The target was a tetratricopeptide repeat protein from Streptomyces.

Target sequence: MPLAERALRIDEAAYGPDDPYVSFDLVALATVHADLGDYATAVPLIARALRIREAHYPPDHLYIGYALLFKAQALHALNDPSAGEPARRGADILHRQLGRTHPKTEDAFALADRLRG

Starting antibody Fv, numbered sequentially along each chain: VH: DVQLQESGPSLVKPSQTLSLTCSVTGDFSTHLFVSWIRKFPGNRLEYMGYVMSEGDAEYNPSLKSRISITRDTSKNQYYLDLNSVTTEDTATYYCANPRSPYWGQGTLVTVSA VL: DIVLTQSPATLSVTPGNSVSLSCRASQSVGNLLHWYQQKSHESPRLLIKYTSTLLSGIPSRFSGSGSGTDFTLSINSVETEDFGMYFCQQDYGAFPTFGGGTKLEIK

All structures and outcomes came from computational prediction and may differ from real binding behaviour.

The sequence containing heavy-chain p.Ser53Ile/light-chain p.Asp91Val was predicted to bind more loosely than the starting design, which remained the reference. Heavy-chain Ser53, in CDR-H2, had rested against target Val27 and Ala28, whereas the bulkier isoleucine packed only against Ala28. In CDR-L3, valine lost the backbone hydrogen bond that light-chain Asp91 had made to target His61.

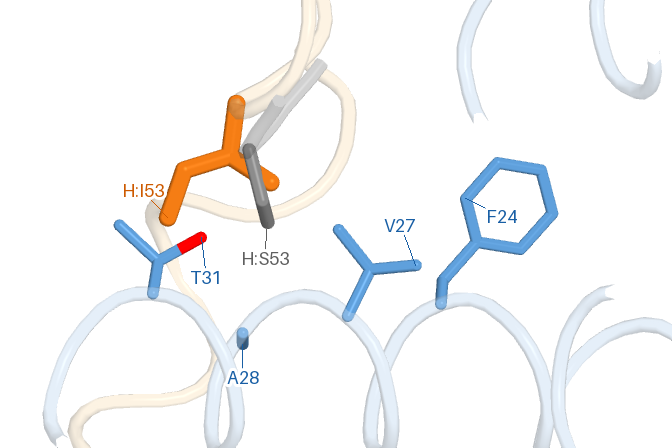
Heavy-chain p.Ser53Ile near target Val27 and Ala28, with the old side chain gray, the new one orange and target residues blue. Each close-up shows one of several predicted models, with close polar atoms joined by dashes; the text goes by what most predictions agree on, which may be fewer bonds.

Variant heavy-chain p.Asp27Ser/p.Glu54Leu had lower predicted affinity than the reference. The CDR-H1 serine gave up a salt bridge to target Arg6 and packing against Arg6 and Ile10. Heavy-chain Glu54 had lain against target Val27, Tyr66 and Phe70 while pairing with Arg53. Leucine kept Phe70 and reached Thr31, but had no charge to offer the arginine.

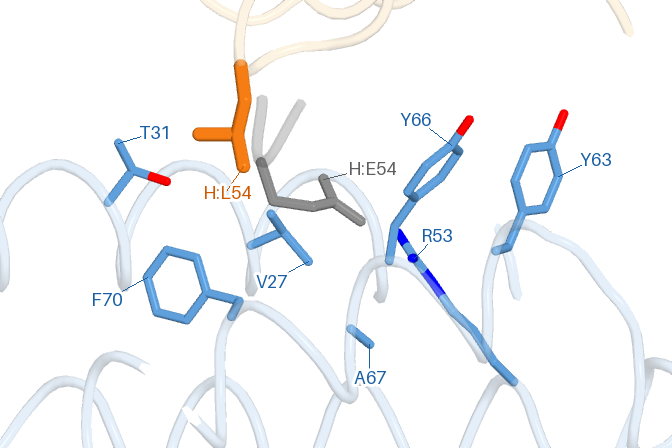
Heavy-chain p.Glu54Leu with target Val27, Thr31, Arg53, Tyr66 and Phe70.

In terms of predicted binding, heavy-chain p.Asp56Arg/light-chain p.Tyr92Asp was a large step backward. Heavy-chain Asp56 had formed a backbone hydrogen bond to target Lys104, and light-chain Tyr92 had packed against target Pro58 and made a backbone hydrogen bond to His61. The variant could not be placed reliably on the target, so charge repulsion near Lys104 and loss of aromatic packing were only possible explanations.

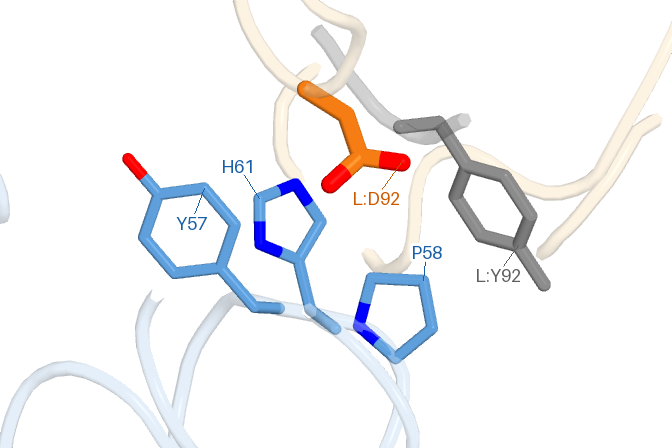
Light-chain p.Tyr92Asp with target Tyr57, Pro58 and His61.

When the binder carried heavy-chain p.Tyr50Ile/p.Glu54Leu, its predicted affinity fell sharply. Isoleucine did not replace the packing of heavy-chain Tyr50 against target Tyr63, and Leu54 merely grazed target Thr31. Heavy-chain Met52 also left Tyr63, suggesting that CDR-H2 had loosened from this aromatic surface.

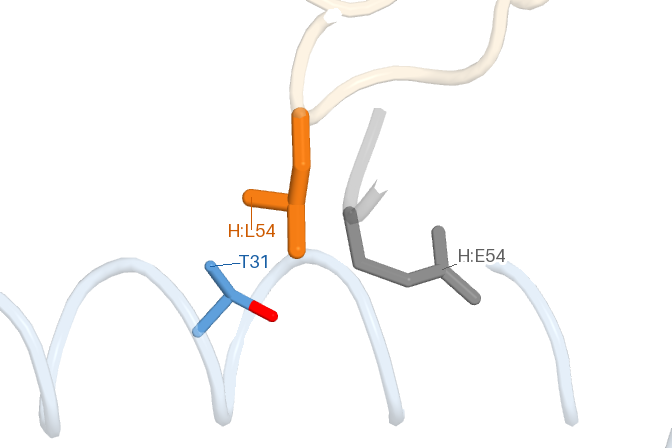
Heavy-chain p.Glu54Leu near target Thr31, with the old binder overlaid on the new pose.

Swapped into the reference, heavy-chain p.Gly26Lys/p.Ser29Leu left predicted binding about the same and was not retained. In CDR-H1, lysine brushed target Leu3 where glycine had made no stable contact, and leucine added packing against target Ala7. Heavy-chain Phe28 gained target Ala4 and Ala28, but losses elsewhere, including the salt bridge from heavy-chain Asp27 to target Arg6, may have offset this.

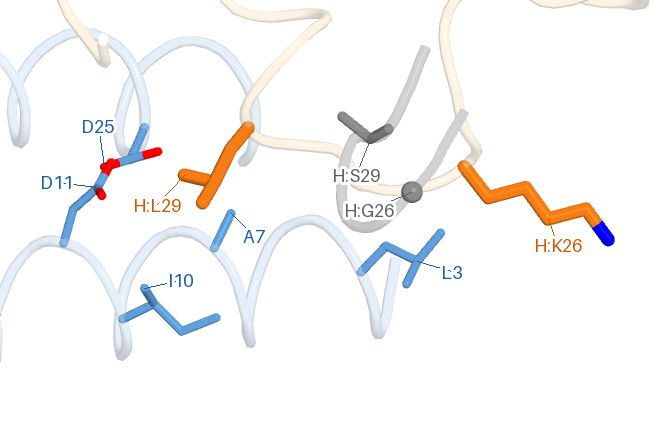
Heavy-chain p.Gly26Lys/p.Ser29Leu near target Leu3, Ala7 and Asp11, with the old binder overlaid on the new pose.

The sequence containing heavy-chain p.Gly26Arg/p.Arg99Glu was predicted to bind more tightly and became the reference. Arginine at position 26 formed a new salt bridge with target Asp11. In CDR-H3, heavy-chain Arg99 had packed against target Tyr21, while glutamate lay against Phe24 and hydrogen-bonded to Tyr57, a tyrosine whose hydroxyl suits a carboxylate partner. Either new polar contact could have contributed, as the mutations were not tested separately.

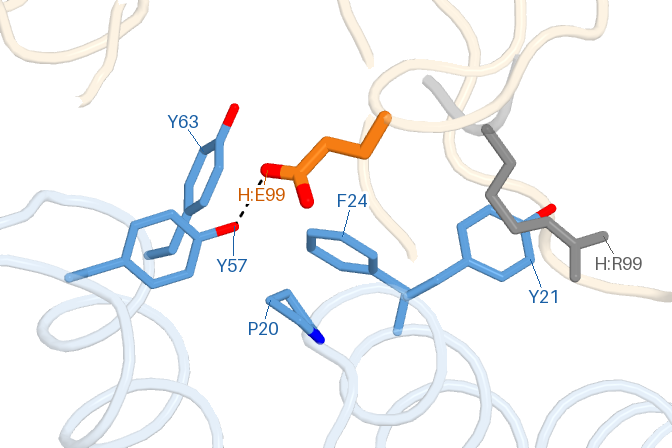
Heavy-chain p.Arg99Glu with target Tyr21, Phe24 and Tyr57, with the old binder overlaid on the new pose.

For variant heavy-chain p.Arg26Tyr/p.Pro98Thr, computed affinity was below that of the new reference. Tyrosine traded the salt bridge with target Asp11 for a glancing contact with Leu3. Threonine packed against target Phe24, where the CDR-H3 proline had only skimmed Tyr21. However, heavy-chain Met52 lost Phe24 and heavy-chain Glu54 lost target Arg53, so the cost may have extended into CDR-H2.

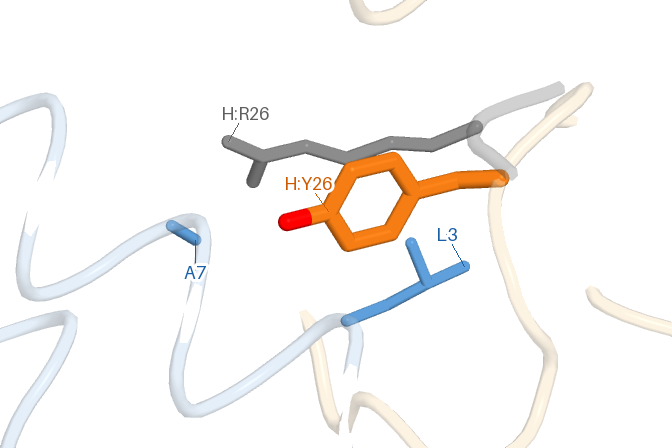
Heavy-chain p.Arg26Tyr near target Leu3 and Ala7, with the old binder overlaid on the new pose.

As modelled, heavy-chain p.Met52Asp/p.Glu99Trp was a major setback for binding. Heavy-chain Met52 had packed against target Phe24, Tyr63 and Tyr66, and the short, charged aspartate held none of these rings, consistent with a site suited to a nonpolar side chain. Tryptophan at position 99 packed against target Tyr21 and Phe24 but lacked the hydrogen bond to Tyr57.

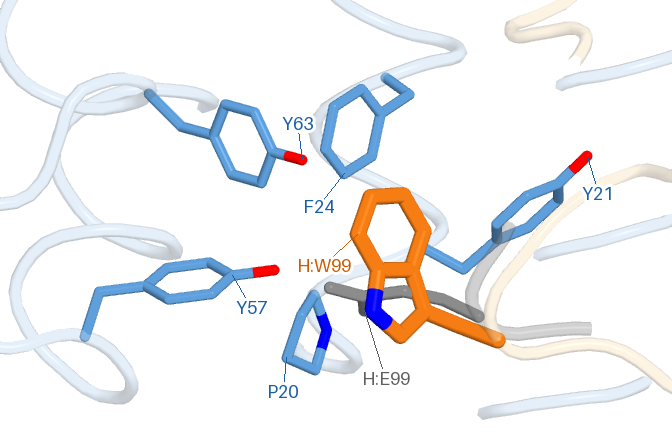
Heavy-chain p.Glu99Trp with target Tyr21, Phe24 and Tyr57.

With heavy-chain p.Ser29Val/p.Pro98Asn in the binder, expected affinity dropped. Valine lost the serine's marginal contacts with target Leu3 and Ala7, while asparagine gained a hydrogen bond to target Tyr63. These local changes did not readily explain the result. The loss of the salt bridge between heavy-chain Arg26 and target Asp11, or of proline's constraint on CDR-H3, might have mattered more.

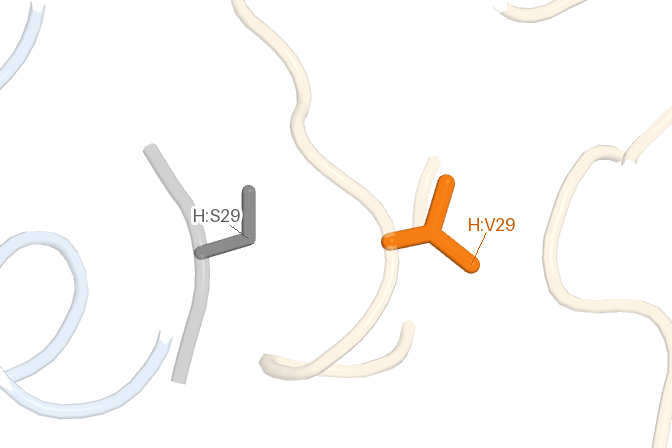
Heavy-chain p.Ser29Val, with the old binder overlaid on the new pose and no target residue near enough to be drawn.

Introduced into the reference, heavy-chain p.Phe28Ser/p.His31Ser impaired predicted binding. The phenylalanine had covered target Arg6, Ala7 and Ile10, of which serine retained only Arg6. Heavy-chain His31 had packed against target Ala28, whereas its replacement only brushed Phe24. The smaller side chains probably left this helical surface less well covered, and heavy-chain Arg26 again lost target Asp11.

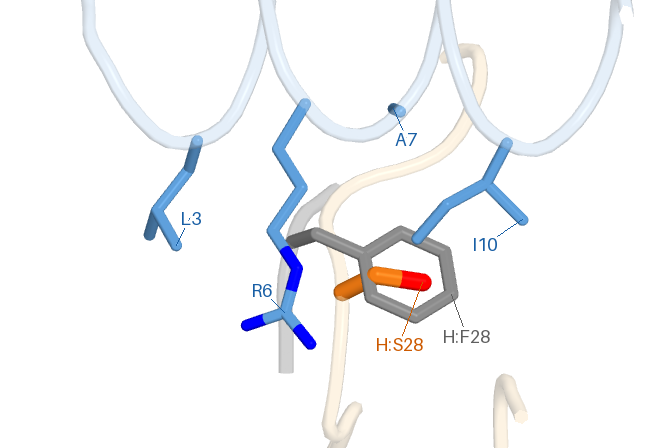
Heavy-chain p.Phe28Ser with target Arg6, Ala7 and Ile10.

The sequence containing heavy-chain p.Glu54Val/p.Pro98Leu was predicted to bind much more loosely. Valine packed only against target Thr31, giving up the glutamate's contacts with Val27, Tyr66, Phe70 and Arg53, and leucine at position 98 found no lasting partner. Heavy-chain Met52 also came away from target Phe24 and Tyr63. A short, uncharged side chain at position 54 seemed a poor anchor for the loop.

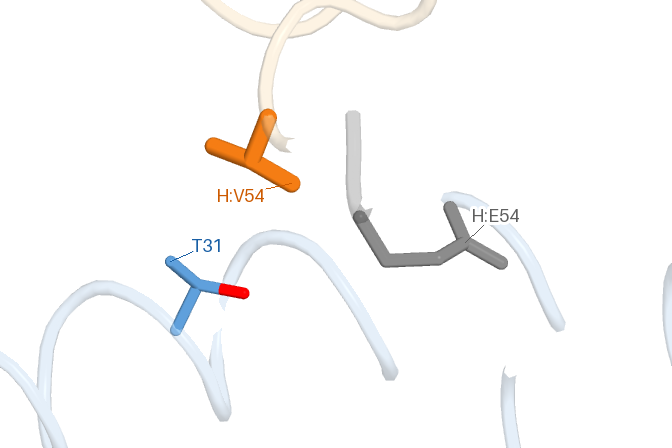
Heavy-chain p.Glu54Val near target Thr31, with the old binder overlaid on the new pose.

Variant heavy-chain p.Leu32Val/p.Asn97His showed lower modelled affinity than the reference. Both positions lay near target Tyr21. Valine lost the leucine's faint contact with it, and histidine kept the asparagine's hydrogen bond but not its packing. A less snug fit around this tyrosine was a plausible cause.

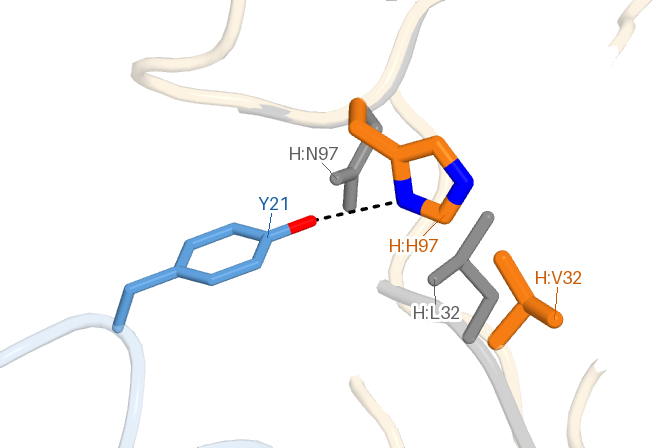
Heavy-chain p.Leu32Val/p.Asn97His with target Tyr21.

For predicted binding, heavy-chain p.Ser53Phe/p.Glu58Tyr was a long step back from the reference. Phenylalanine kept target Ala28 and added Thr31, but the adjacent heavy-chain Glu54 lost target Val27 and Arg53, possibly through crowding. Tyrosine at position 58 hydrogen-bonded to target Tyr66 and packed against Tyr66 and Lys104. It gave up the glutamate's hydrogen bond to His102 and salt bridge to Lys104, although heavy-chain Asp56 now paired with that lysine.

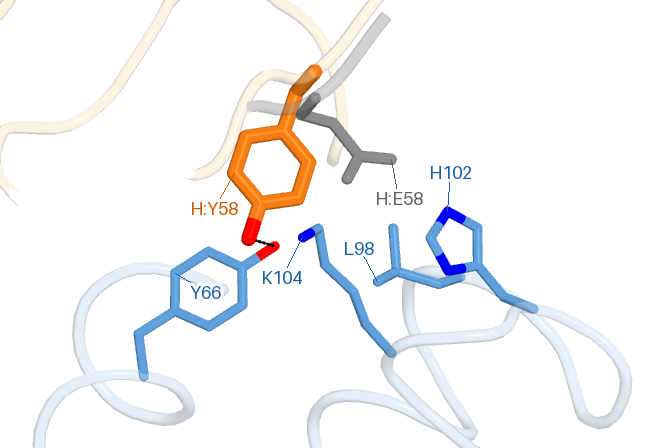
Heavy-chain p.Glu58Tyr with target Tyr66, His102 and Lys104.

Once the binder carried heavy-chain p.Val34Trp/p.Glu54Asn, its computed affinity fell steeply. Neither residue at position 34 made stable contact with the target, so any effect of the bulky tryptophan was probably indirect. The shorter, neutral asparagine kept none of the glutamate's contacts, including the salt bridge to target Arg53. Heavy-chain Arg26, Phe28 and Met52 also lost contacts.

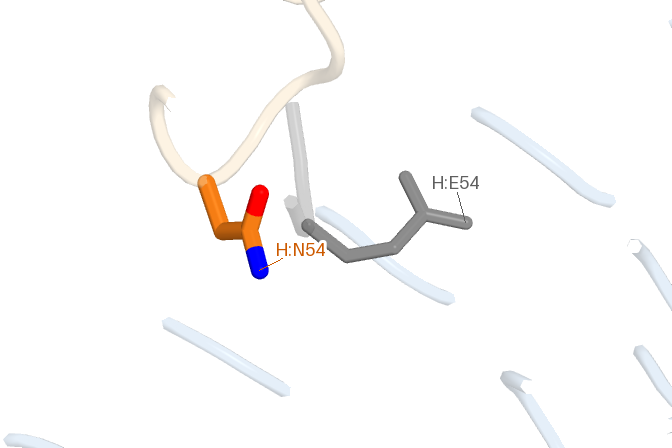
Heavy-chain p.Val34Trp/p.Glu54Asn shown at position 54, with the old binder overlaid on the new pose and no target residue near enough to be drawn.

Placed in the reference, heavy-chain p.Asp27Ile/p.Asp56Gly boosted predicted binding and was carried forward. The mutated positions did not themselves explain the gain: residue 27 still only grazed target Leu3, and residue 56 kept its backbone hydrogen bond to target Lys104. Nearby, heavy-chain His31 regained packing against target Thr31 and heavy-chain Ala57 regained a backbone hydrogen bond to Lys104. The loops may have seated better, perhaps helped by glycine's flexibility.

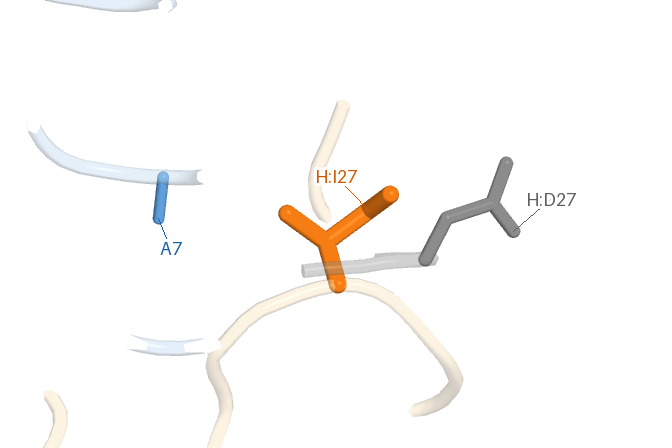
Heavy-chain p.Asp27Ile near target Ala7.

The sequence containing heavy-chain p.Glu54Asp/p.Glu99Lys was expected to bind more loosely than this reference. Aspartate preserved the packing against target Val27, Tyr66 and Phe70 but lost the salt bridge to Arg53, probably because it was too short. Lysine removed a like-charge approach to target Asp19, packed against Tyr21, Phe24 and Tyr63, and made a backbone hydrogen bond to Tyr21. It nevertheless lost the hydrogen bond to Tyr57.

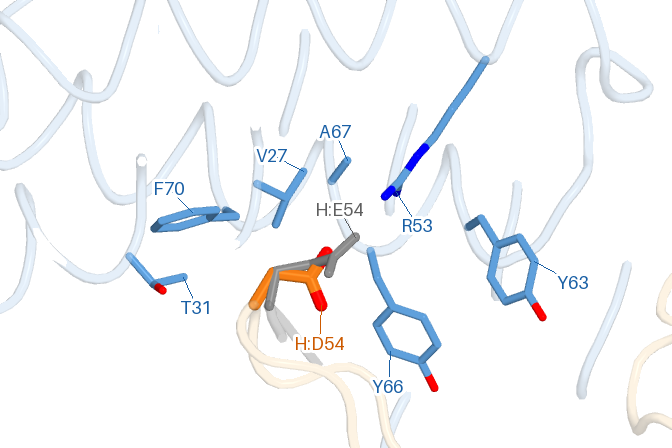
Heavy-chain p.Glu54Asp with target Val27, Arg53, Tyr66 and Phe70.

The best design overall carried heavy-chain p.Gly26Arg/p.Asp27Ile/p.Asp56Gly/p.Arg99Glu. It had a confidently modelled interface and was predicted to bind far better than the starting design.

Final sequence: VH: DVQLQESGPSLVKPSQTLSLTCSVTRIFSTHLFVSWIRKFPGNRLEYMGYVMSEGGAEYNPSLKSRISITRDTSKNQYYLDLNSVTTEDTATYYCANPESPYWGQGTLVTVSA VL: DIVLTQSPATLSVTPGNSVSLSCRASQSVGNLLHWYQQKSHESPRLLIKYTSTLLSGIPSRFSGSGSGTDFTLSINSVETEDFGMYFCQQDYGAFPTFGGGTKLEIK

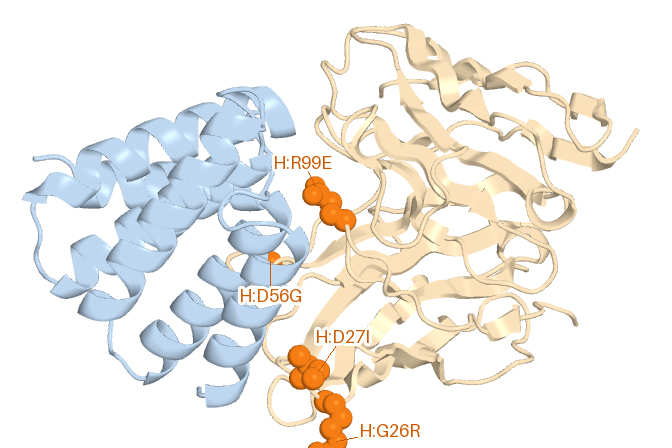
The final complex, with the target pale blue, the binder pale orange and side chains that differ from the start as orange spheres.

The predictions favored nonpolar packing bordered by well-placed polar groups, although the mutations came in pairs and individual preferences were inferred. Heavy-chain Phe33, Tyr50 and Met52 covered the aromatic patch of target Phe24, Tyr63 and Tyr66, and heavy-chain Phe28 filled the surface at target Ala4, Ala7, Ala28 and Val32. Heavy-chain position 54 appeared to need glutamate's length and charge to reach target Arg53, with a small serine beside it at 53. Target Lys104 was met by heavy-chain Glu58 and the backbone of Gly56 and Ala57, target Tyr21 by heavy-chain Asn97, and target Tyr57 by heavy-chain Glu99. Light-chain Lys49, Asp91 and Tyr92 engaged target Asp19, His61 and Pro58, respectively. Heavy-chain Arg26 was retained, but its salt bridge to target Asp11 was not among the final contacts.

The predictions argued against replacing heavy-chain Glu54 or Pro98, shrinking heavy-chain Phe28 or Tyr50, enlarging heavy-chain Ser53, or putting a charge at heavy-chain position 52. Extra packing did not appear to help when it came at the expense of the polar contacts with target Arg53 or Tyr57.